The starting design is a 66-residue minibinder that lays its first and third helices against a four-helix bundle protein from Gemmatimonas. All structures and binding outcomes here are computed predictions, not measurements.

Target sequence: MQDPANIQAWHRAIELAVRVHRITRSIRRAEAPGLASQLRRAVGSIPTNIAEGVGQPTAADCARFLSYAISSAFEVESHLVLAEKLGLRLPGIGDAIDETRQVRRMTYGLRQHFVRKAADEKAAAKGKEASRPSDLPPPP

Starting binder: SILSEIISAFKDFIQAYLGDDDDDDDSKKKKAKKRLEEALEKAEKNGAFSDDFLKIFRELMKVMTE

Structure prediction before any mutation:
Amino acid sequence: MQDPANIQAWHRAIELAVRVHRITRSIRRAEAPGLASQLRRAVGSIPTNIAEGVGQPTAADCARFLSYAISSAFEVESHLVLAEKLGLRLPGIGDAIDETRQVRRMTYGLRQHFVRKAADEKAAAKGKEASRPSDLPPPP
Amino acid sequence: SILSEIISAFKDFIQAYLGDDDDDDDSKKKKAKKRLEEALEKAEKNGAFSDDFLKIFRELMKVMTE
């Protein structure tokens, strides 16, 4: 699915990944064991799942991968909020939380677009079957 | 296609640098990085994507490999 909106969402998700990777450099492992690696894994999954969706031949499969990207974005948000609640002073974390939410909302809107497109593709395939001459009853 | 090459190379790059692979293999990481660099260069030469788009991939690669 080489839709321009898919490419834009992918670009924004990569920007988010850059931002979050920079933040993880300030996380001391003694203060939050495993948090930096969990953040990097989760934020990497967002653009990966969008890329999987871009590569799909059907709108339904594209929407499925966008759902996975949305789940990854919720995971990133949860880790960033946890870092705040632990009292970690991470420059730019407020902006990272805001950008995570924006990417999630953009990806959700895009997913809804492909859900509607999948319904249109299904209807078009059904109409093609119904319009074949062999599907029409003979006239009396 | 150029897009399919970037997608495949991007996935390999993420796997190499964020995977749980114990061998920590510099060869695997170097190959994945080189593959993504080549895919981005090909896309640039063919004018397939904007400079801003290609730049953000390169920036991600920089922050992940440092």

On the binder's first helix, L3, I7 and F10 gather around target W10, while K11 forms a salt bridge with target E52. On its third helix, F53, I56, F57, L60, V63 and M64 follow a stripe of the target that includes W10, I14, V18 and H21. Binder E59 and E66 pair with target R22 and R25, respectively.

## Round 1: position 14

If the binder changes from I to L at position 14, the complex is predicted to form less readily. This first-helix isoleucine only grazes target T48, whereas leucine packs against it. The closer contact does not explain the loss, and isoleucine stays.

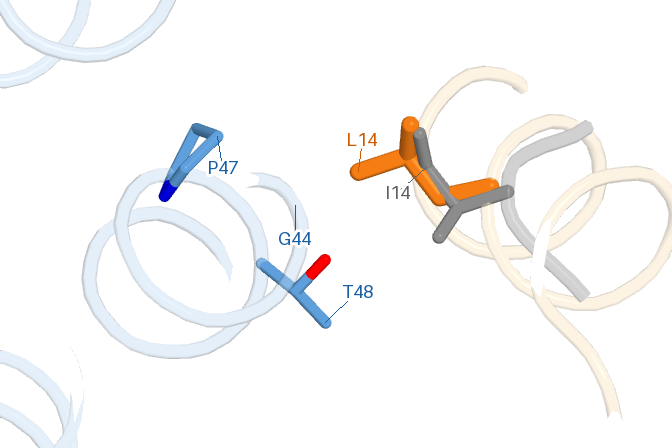
I to L at position 14, with the old side chain gray, the new one orange, and target G44, P47 and T48 blue. Each close-up shows one of several predicted models, with close polar atoms joined by dashes; the text follows the consensus of the predictions, so the two can differ.

## Round 2: positions 56 and 59

Together, I to V at position 56 and E to V at position 59 are expected to weaken binding greatly. Binder I56 lies against target H11, I14 and E15, and binder E59 against target V18 and R22. The variant cannot be placed reliably and is dropped. Shorter side chains and the loss of the charge facing R22 could both contribute.

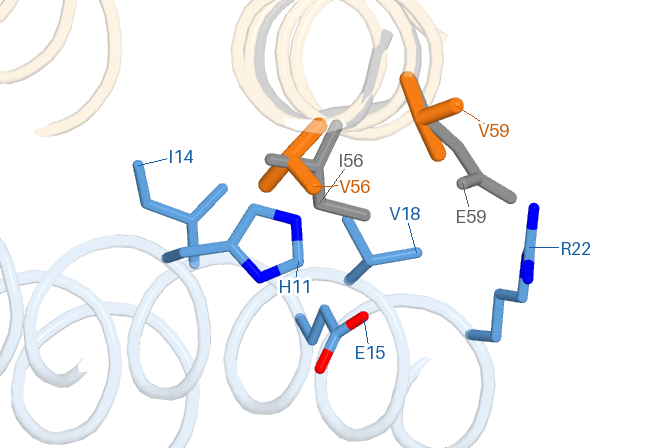
I to V at position 56 and E to V at position 59, overlaid on the earlier pose beside target H11, I14, E15, V18 and R22.

## Round 3: positions 20 and 60

With D to E at position 20 and L to A at position 60, the modelled interface becomes far weaker. Binder D20, in a loop, merely brushes target R41, while binder L60 covers target I14, A17 and V18. No dependable pose emerges. Uncovering that hydrophobic patch is a plausible cause, but the substitutions come together, and neither is kept.

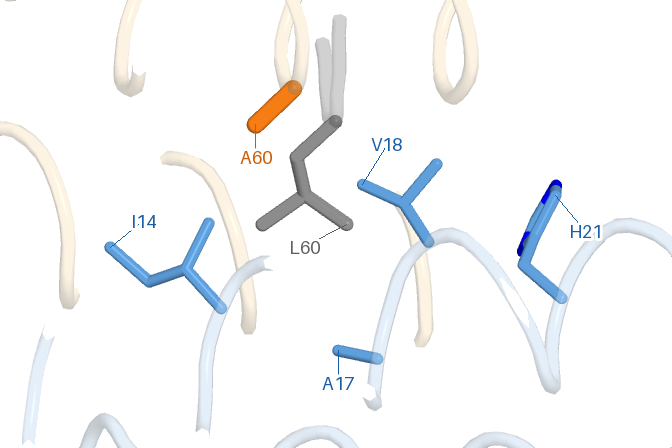
L to A at position 60, near target I14, A17, V18 and H21.

## Round 4: positions 11 and 18

Relative to the best design so far, still the start, K to I at position 11 with L to M at position 18 makes the predicted interaction much weaker. Isoleucine cannot replace the lysine's salt bridge to target E52, and methionine is more flexible than the leucine resting on target R40. Either might matter, but the variant's placement is uncertain, and it is set aside.

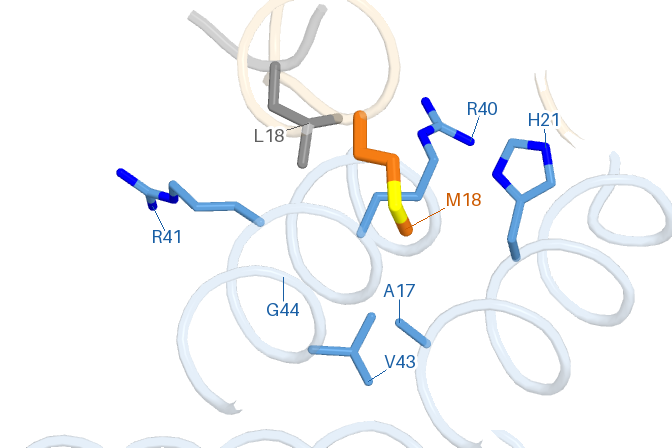
L to M at position 18, near target H21, R40, R41 and G44.

## Round 5: positions 49 and 59

With F to Y at position 49 and E to Y at position 59, computed binding is far worse. Binder F49 is a loop residue without steady target contact, while tyrosine at 59 lacks the charge that pairs with target R22. The new contacts are unresolved, and an effect on the binder's own fold is also possible. The starting design stands.

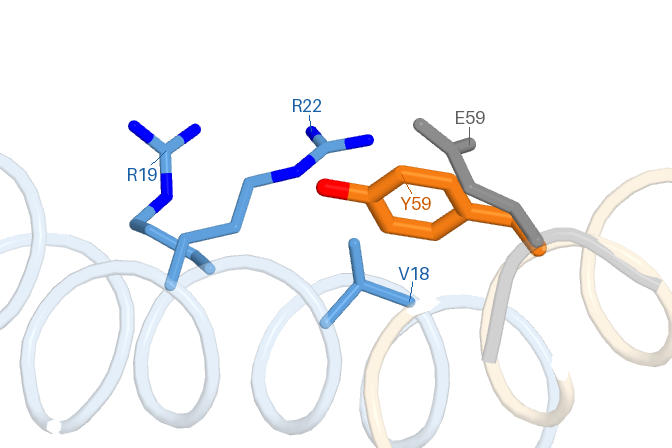
E to Y at position 59, overlaid on the earlier pose beside target V18, R19 and R22.

## Round 6: positions 18 and 20

If the binder takes L to Y at position 18 and D to E at position 20, the complex is predicted to form more readily. Tyrosine keeps the leucine's contact with target R40, adds packing against R41 and H21, and hydrogen bonds to H21. Glutamate, a methylene longer than aspartate, now makes a salt bridge with target R41. A backbone hydrogen bond also links binder V63 to target H21. Either substitution could supply the gain, and both are carried forward.

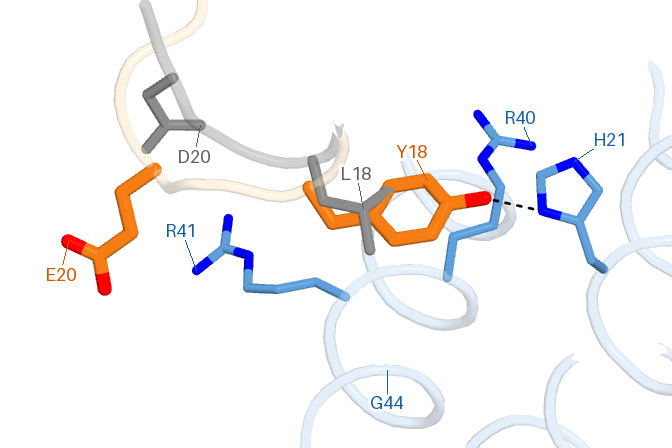
L to Y at position 18 and D to E at position 20, with target H21, R40, R41 and G44.

## Round 7: position 10

F to S at position 10 is expected to improve binding. Phenylalanine sits against target W10, I14, P47 and T48, whereas serine only skims W10 and I14. Elsewhere, binder K11 and I14 settle onto target T48, and binder F53 gives up target W10 while gaining a backbone hydrogen bond with H11. Binder L3 and I7 leave target V54. Removing the ring may let the helices seat more favorably, and serine is kept.

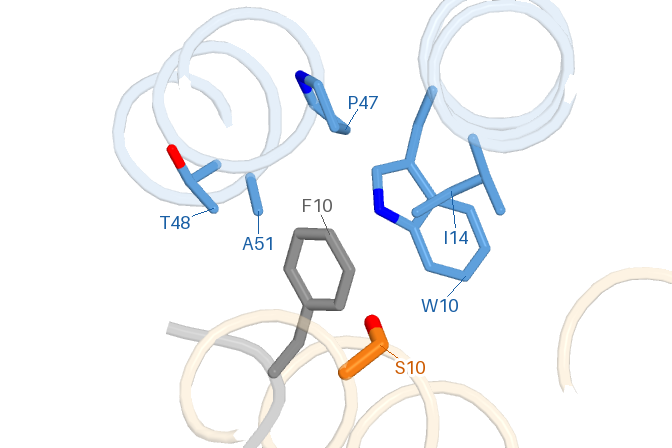
F to S at position 10, among target W10, I14, P47, T48 and A51.

## Round 8: position 7

With I to L at position 7, the modelled interface becomes weaker. Both side chains touch target W10 and A51, but leucine trades target M1 for V54. Binder L3 and I6 gain contact with target W10, and binder S4 hydrogen bonds to target Q2, so the contacts offer no clear explanation. Isoleucine stays.

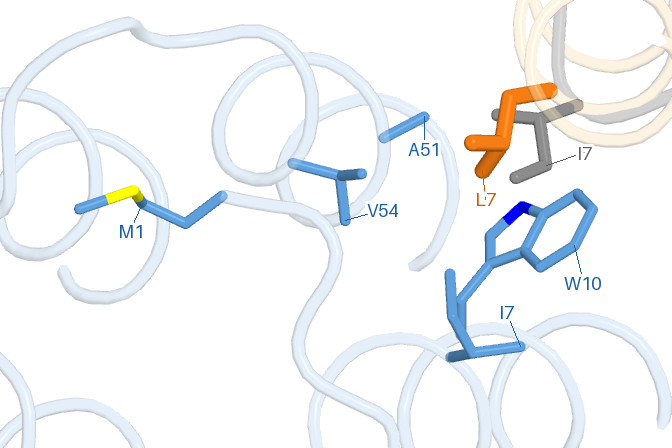
I to L at position 7, near target M1, W10, A51 and V54.

## Round 9: positions 11 and 57

Relative to the best design so far, K to I at position 11 with F to L at position 57 makes the predicted interaction weaker. Binder I11 touches target T48 and A51, but the salt bridge to E52 is gone. Binder L57 retains target W10 and I14 while losing H11. The missing charge is a reasonable suspect, though this pairing cannot establish it, and the variant is dropped.

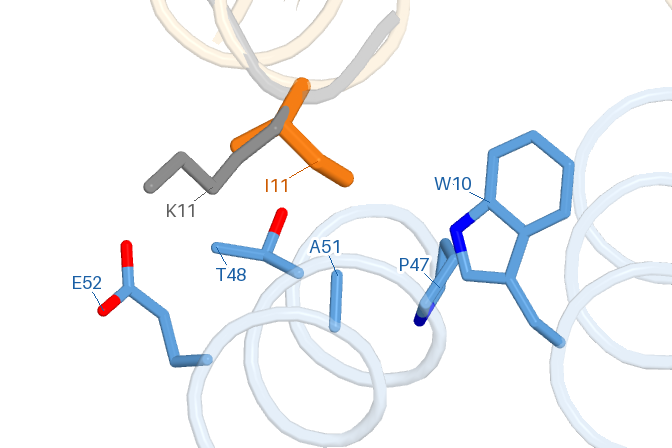
K to I at position 11, near target W10, T48, A51 and E52.

## Round 10: positions 18 and 57

With Y to L at position 18 and F to L at position 57, computed binding is better. The restored binder L18 keeps target R40 but loses the tyrosine's hold on H21, and binder L57 again covers target W10 and I14 without H11. Binder E20 gains packing against target R41, while binder V63 loses its hydrogen bond to target H21 and its contact with R22. These changes, mostly losses, do not readily explain the gain, and neither substitution can be credited alone. Both are carried forward.

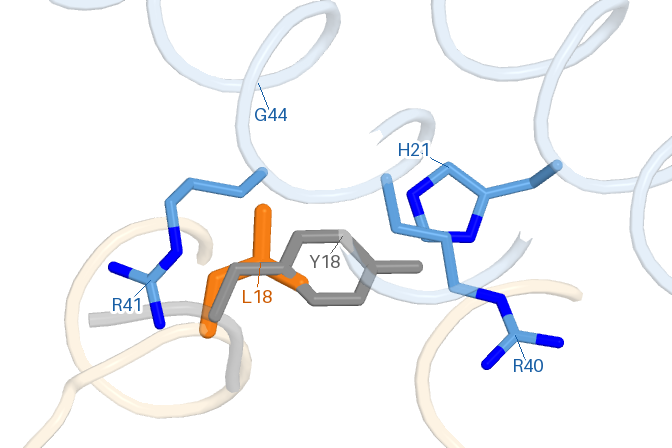
Y to L at position 18, beside target H21, R40, R41 and G44.

## Round 11: position 10

If the binder changes from S to G at position 10, the complex is predicted to form far less readily. Both residues only brush target W10, but binder I7 loses target M1 and binder F53 loses its hydrogen bond to target H11, even as other contacts appear. Glycine favors helices poorly and may loosen the first helix. Serine remains.

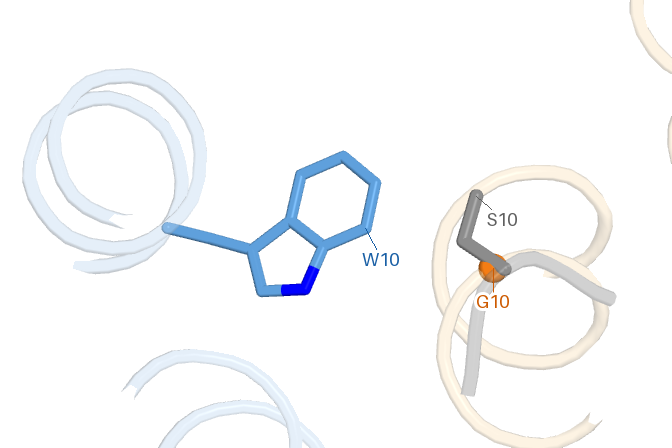
S to G at position 10, next to target W10.

## Round 12: position 11

K to I at position 11, now alone, is expected to weaken binding sharply. Lysine lies across target T48 and pairs with E52, while isoleucine reaches only A51. Binder I7 also loses target M1 and A51, and binder I14 loses target T48. This suggests that the lysine, which is retained, helps hold the first helix in register.

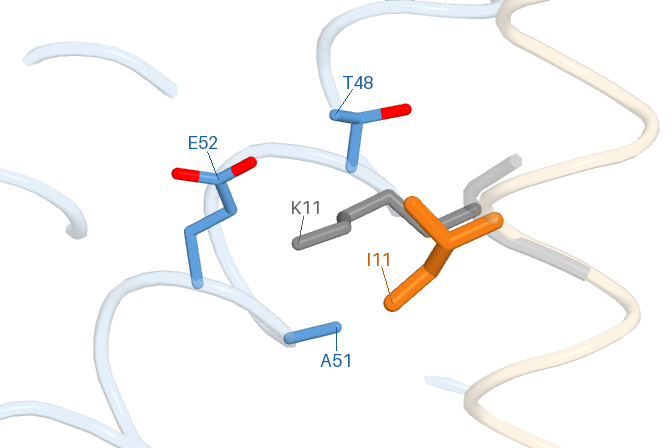
K to I at position 11, facing target T48, A51 and E52.

## Round 13: positions 11 and 66

With K to I at position 11 and E to Q at position 66, the modelled interface becomes much weaker. The charges that pair with target E52 and R25 are both removed, and no trustworthy pose results. Since the isoleucine alone is already very costly, the terminal glutamine's effect cannot be judged. Neither is kept.

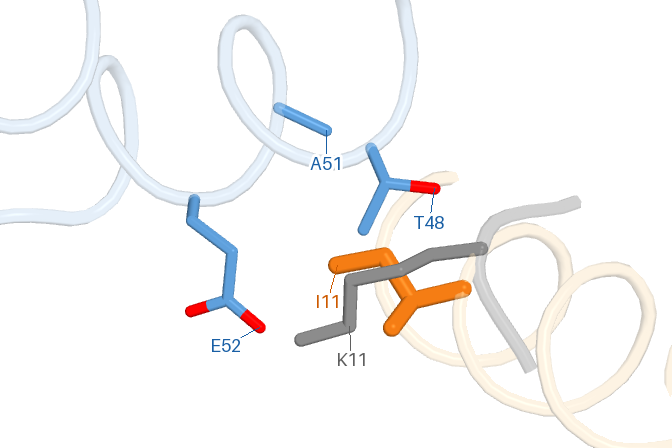
K to I at position 11, shown with target T48, A51 and E52.

## Round 14: positions 54 and 59

Relative to the best design so far, L to V at position 54 with E to Q at position 59 makes the predicted interaction far weaker. Glutamine still touches target V18, but the salt bridge to R22 becomes a hydrogen bond, and binder F53 loses its hydrogen bond to target H11. Neither residue at 54 contacts the target steadily, though valine could destabilize the third helix. Charge, fold or both may be responsible, and the pair is discarded.

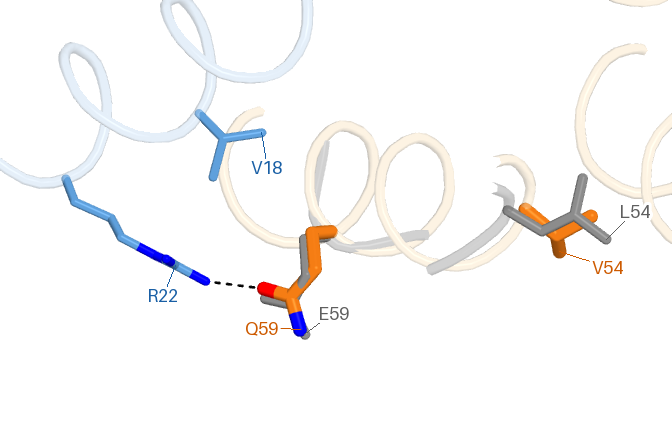
L to V at position 54 and E to Q at position 59, with target V18 and R22.

## Round 15: position 3

With L to Y at position 3, computed binding is much worse. Tyrosine keeps the leucine's contact with target I7 and adds Q2. The first helix gains other contacts too, but target H11 loses its hydrogen bond with binder F53 and its packing with binder I56. The larger ring may shift the binder at the third helix's expense. Leucine stays.

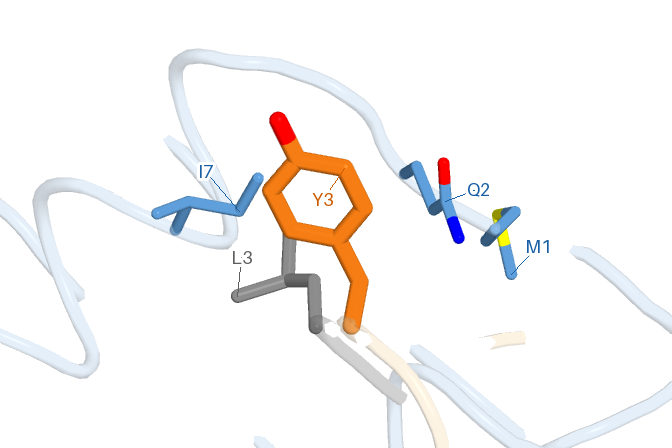
L to Y at position 3, near target M1, Q2 and I7.

## Round 16: positions 7 and 56

If the binder takes I to L at position 7 and I to A at position 56, the complex is predicted to form less readily. Leucine again exchanges target M1 for V54, and alanine scarcely reaches target H11, I14, E15 and V18, which isoleucine covers. The leucine was unfavorable alone in an earlier design, so the alanine's share is unclear. Neither is adopted.

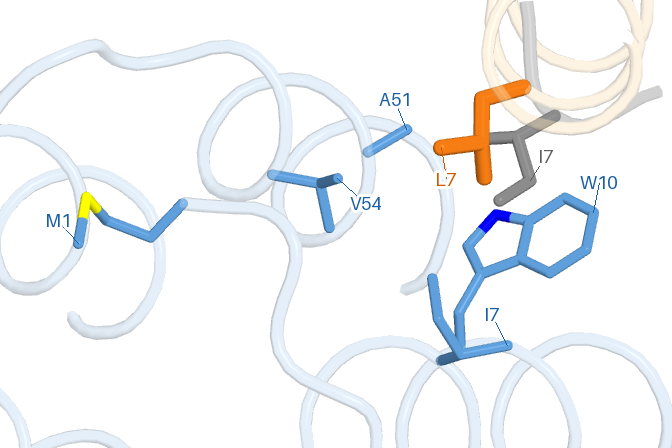
I to L at position 7, beside target M1, W10, A51 and V54.

## The final design and what the target favors

The best design overall comes from round 10 and is predicted to bind far better than the start. It carries F to S at position 10, D to E at position 20 and F to L at position 57.

Final binder: SILSEIISASKDFIQAYLGEDDDDDDSKKKKAKKRLEEALEKAEKNGAFSDDFLKILRELMKVMTE

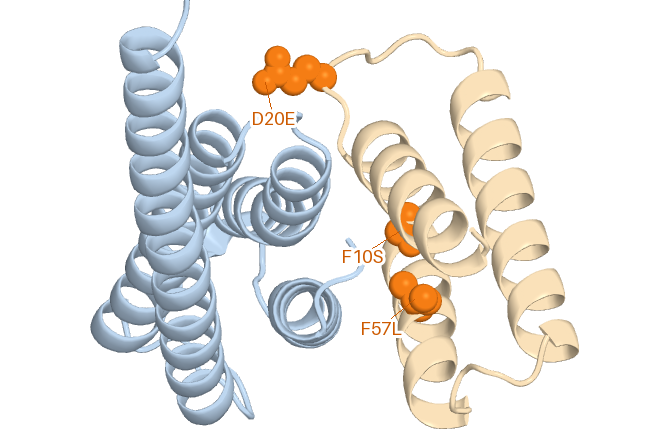
The final complex, with the target pale blue, the binder pale orange and side chains that differ from the start as orange spheres.

The predictions favor a hydrophobic third-helix face, with binder F53, I56, L57, L60, V63 and M64 covering the target stripe from I7 to H21. On the first helix they favor leucine over tyrosine at 3, isoleucine over leucine at 7 and 14, and serine over both phenylalanine and glycine at 10. Leucine at 18 suffices against target R40.

Around that core they favor complementary charges: binder K11 opposite target E52, and binder E20, E59 and E66 opposite target R41, R22 and R25, respectively. Of these, only the lysine is tested by a single substitution.

The predictions argue against removing those charges or shortening the side chains at 56 and 60, although much of that evidence comes from paired substitutions. Nor do they reward contact for its own sake, since several variants that touch new parts of the target are predicted to bind worse.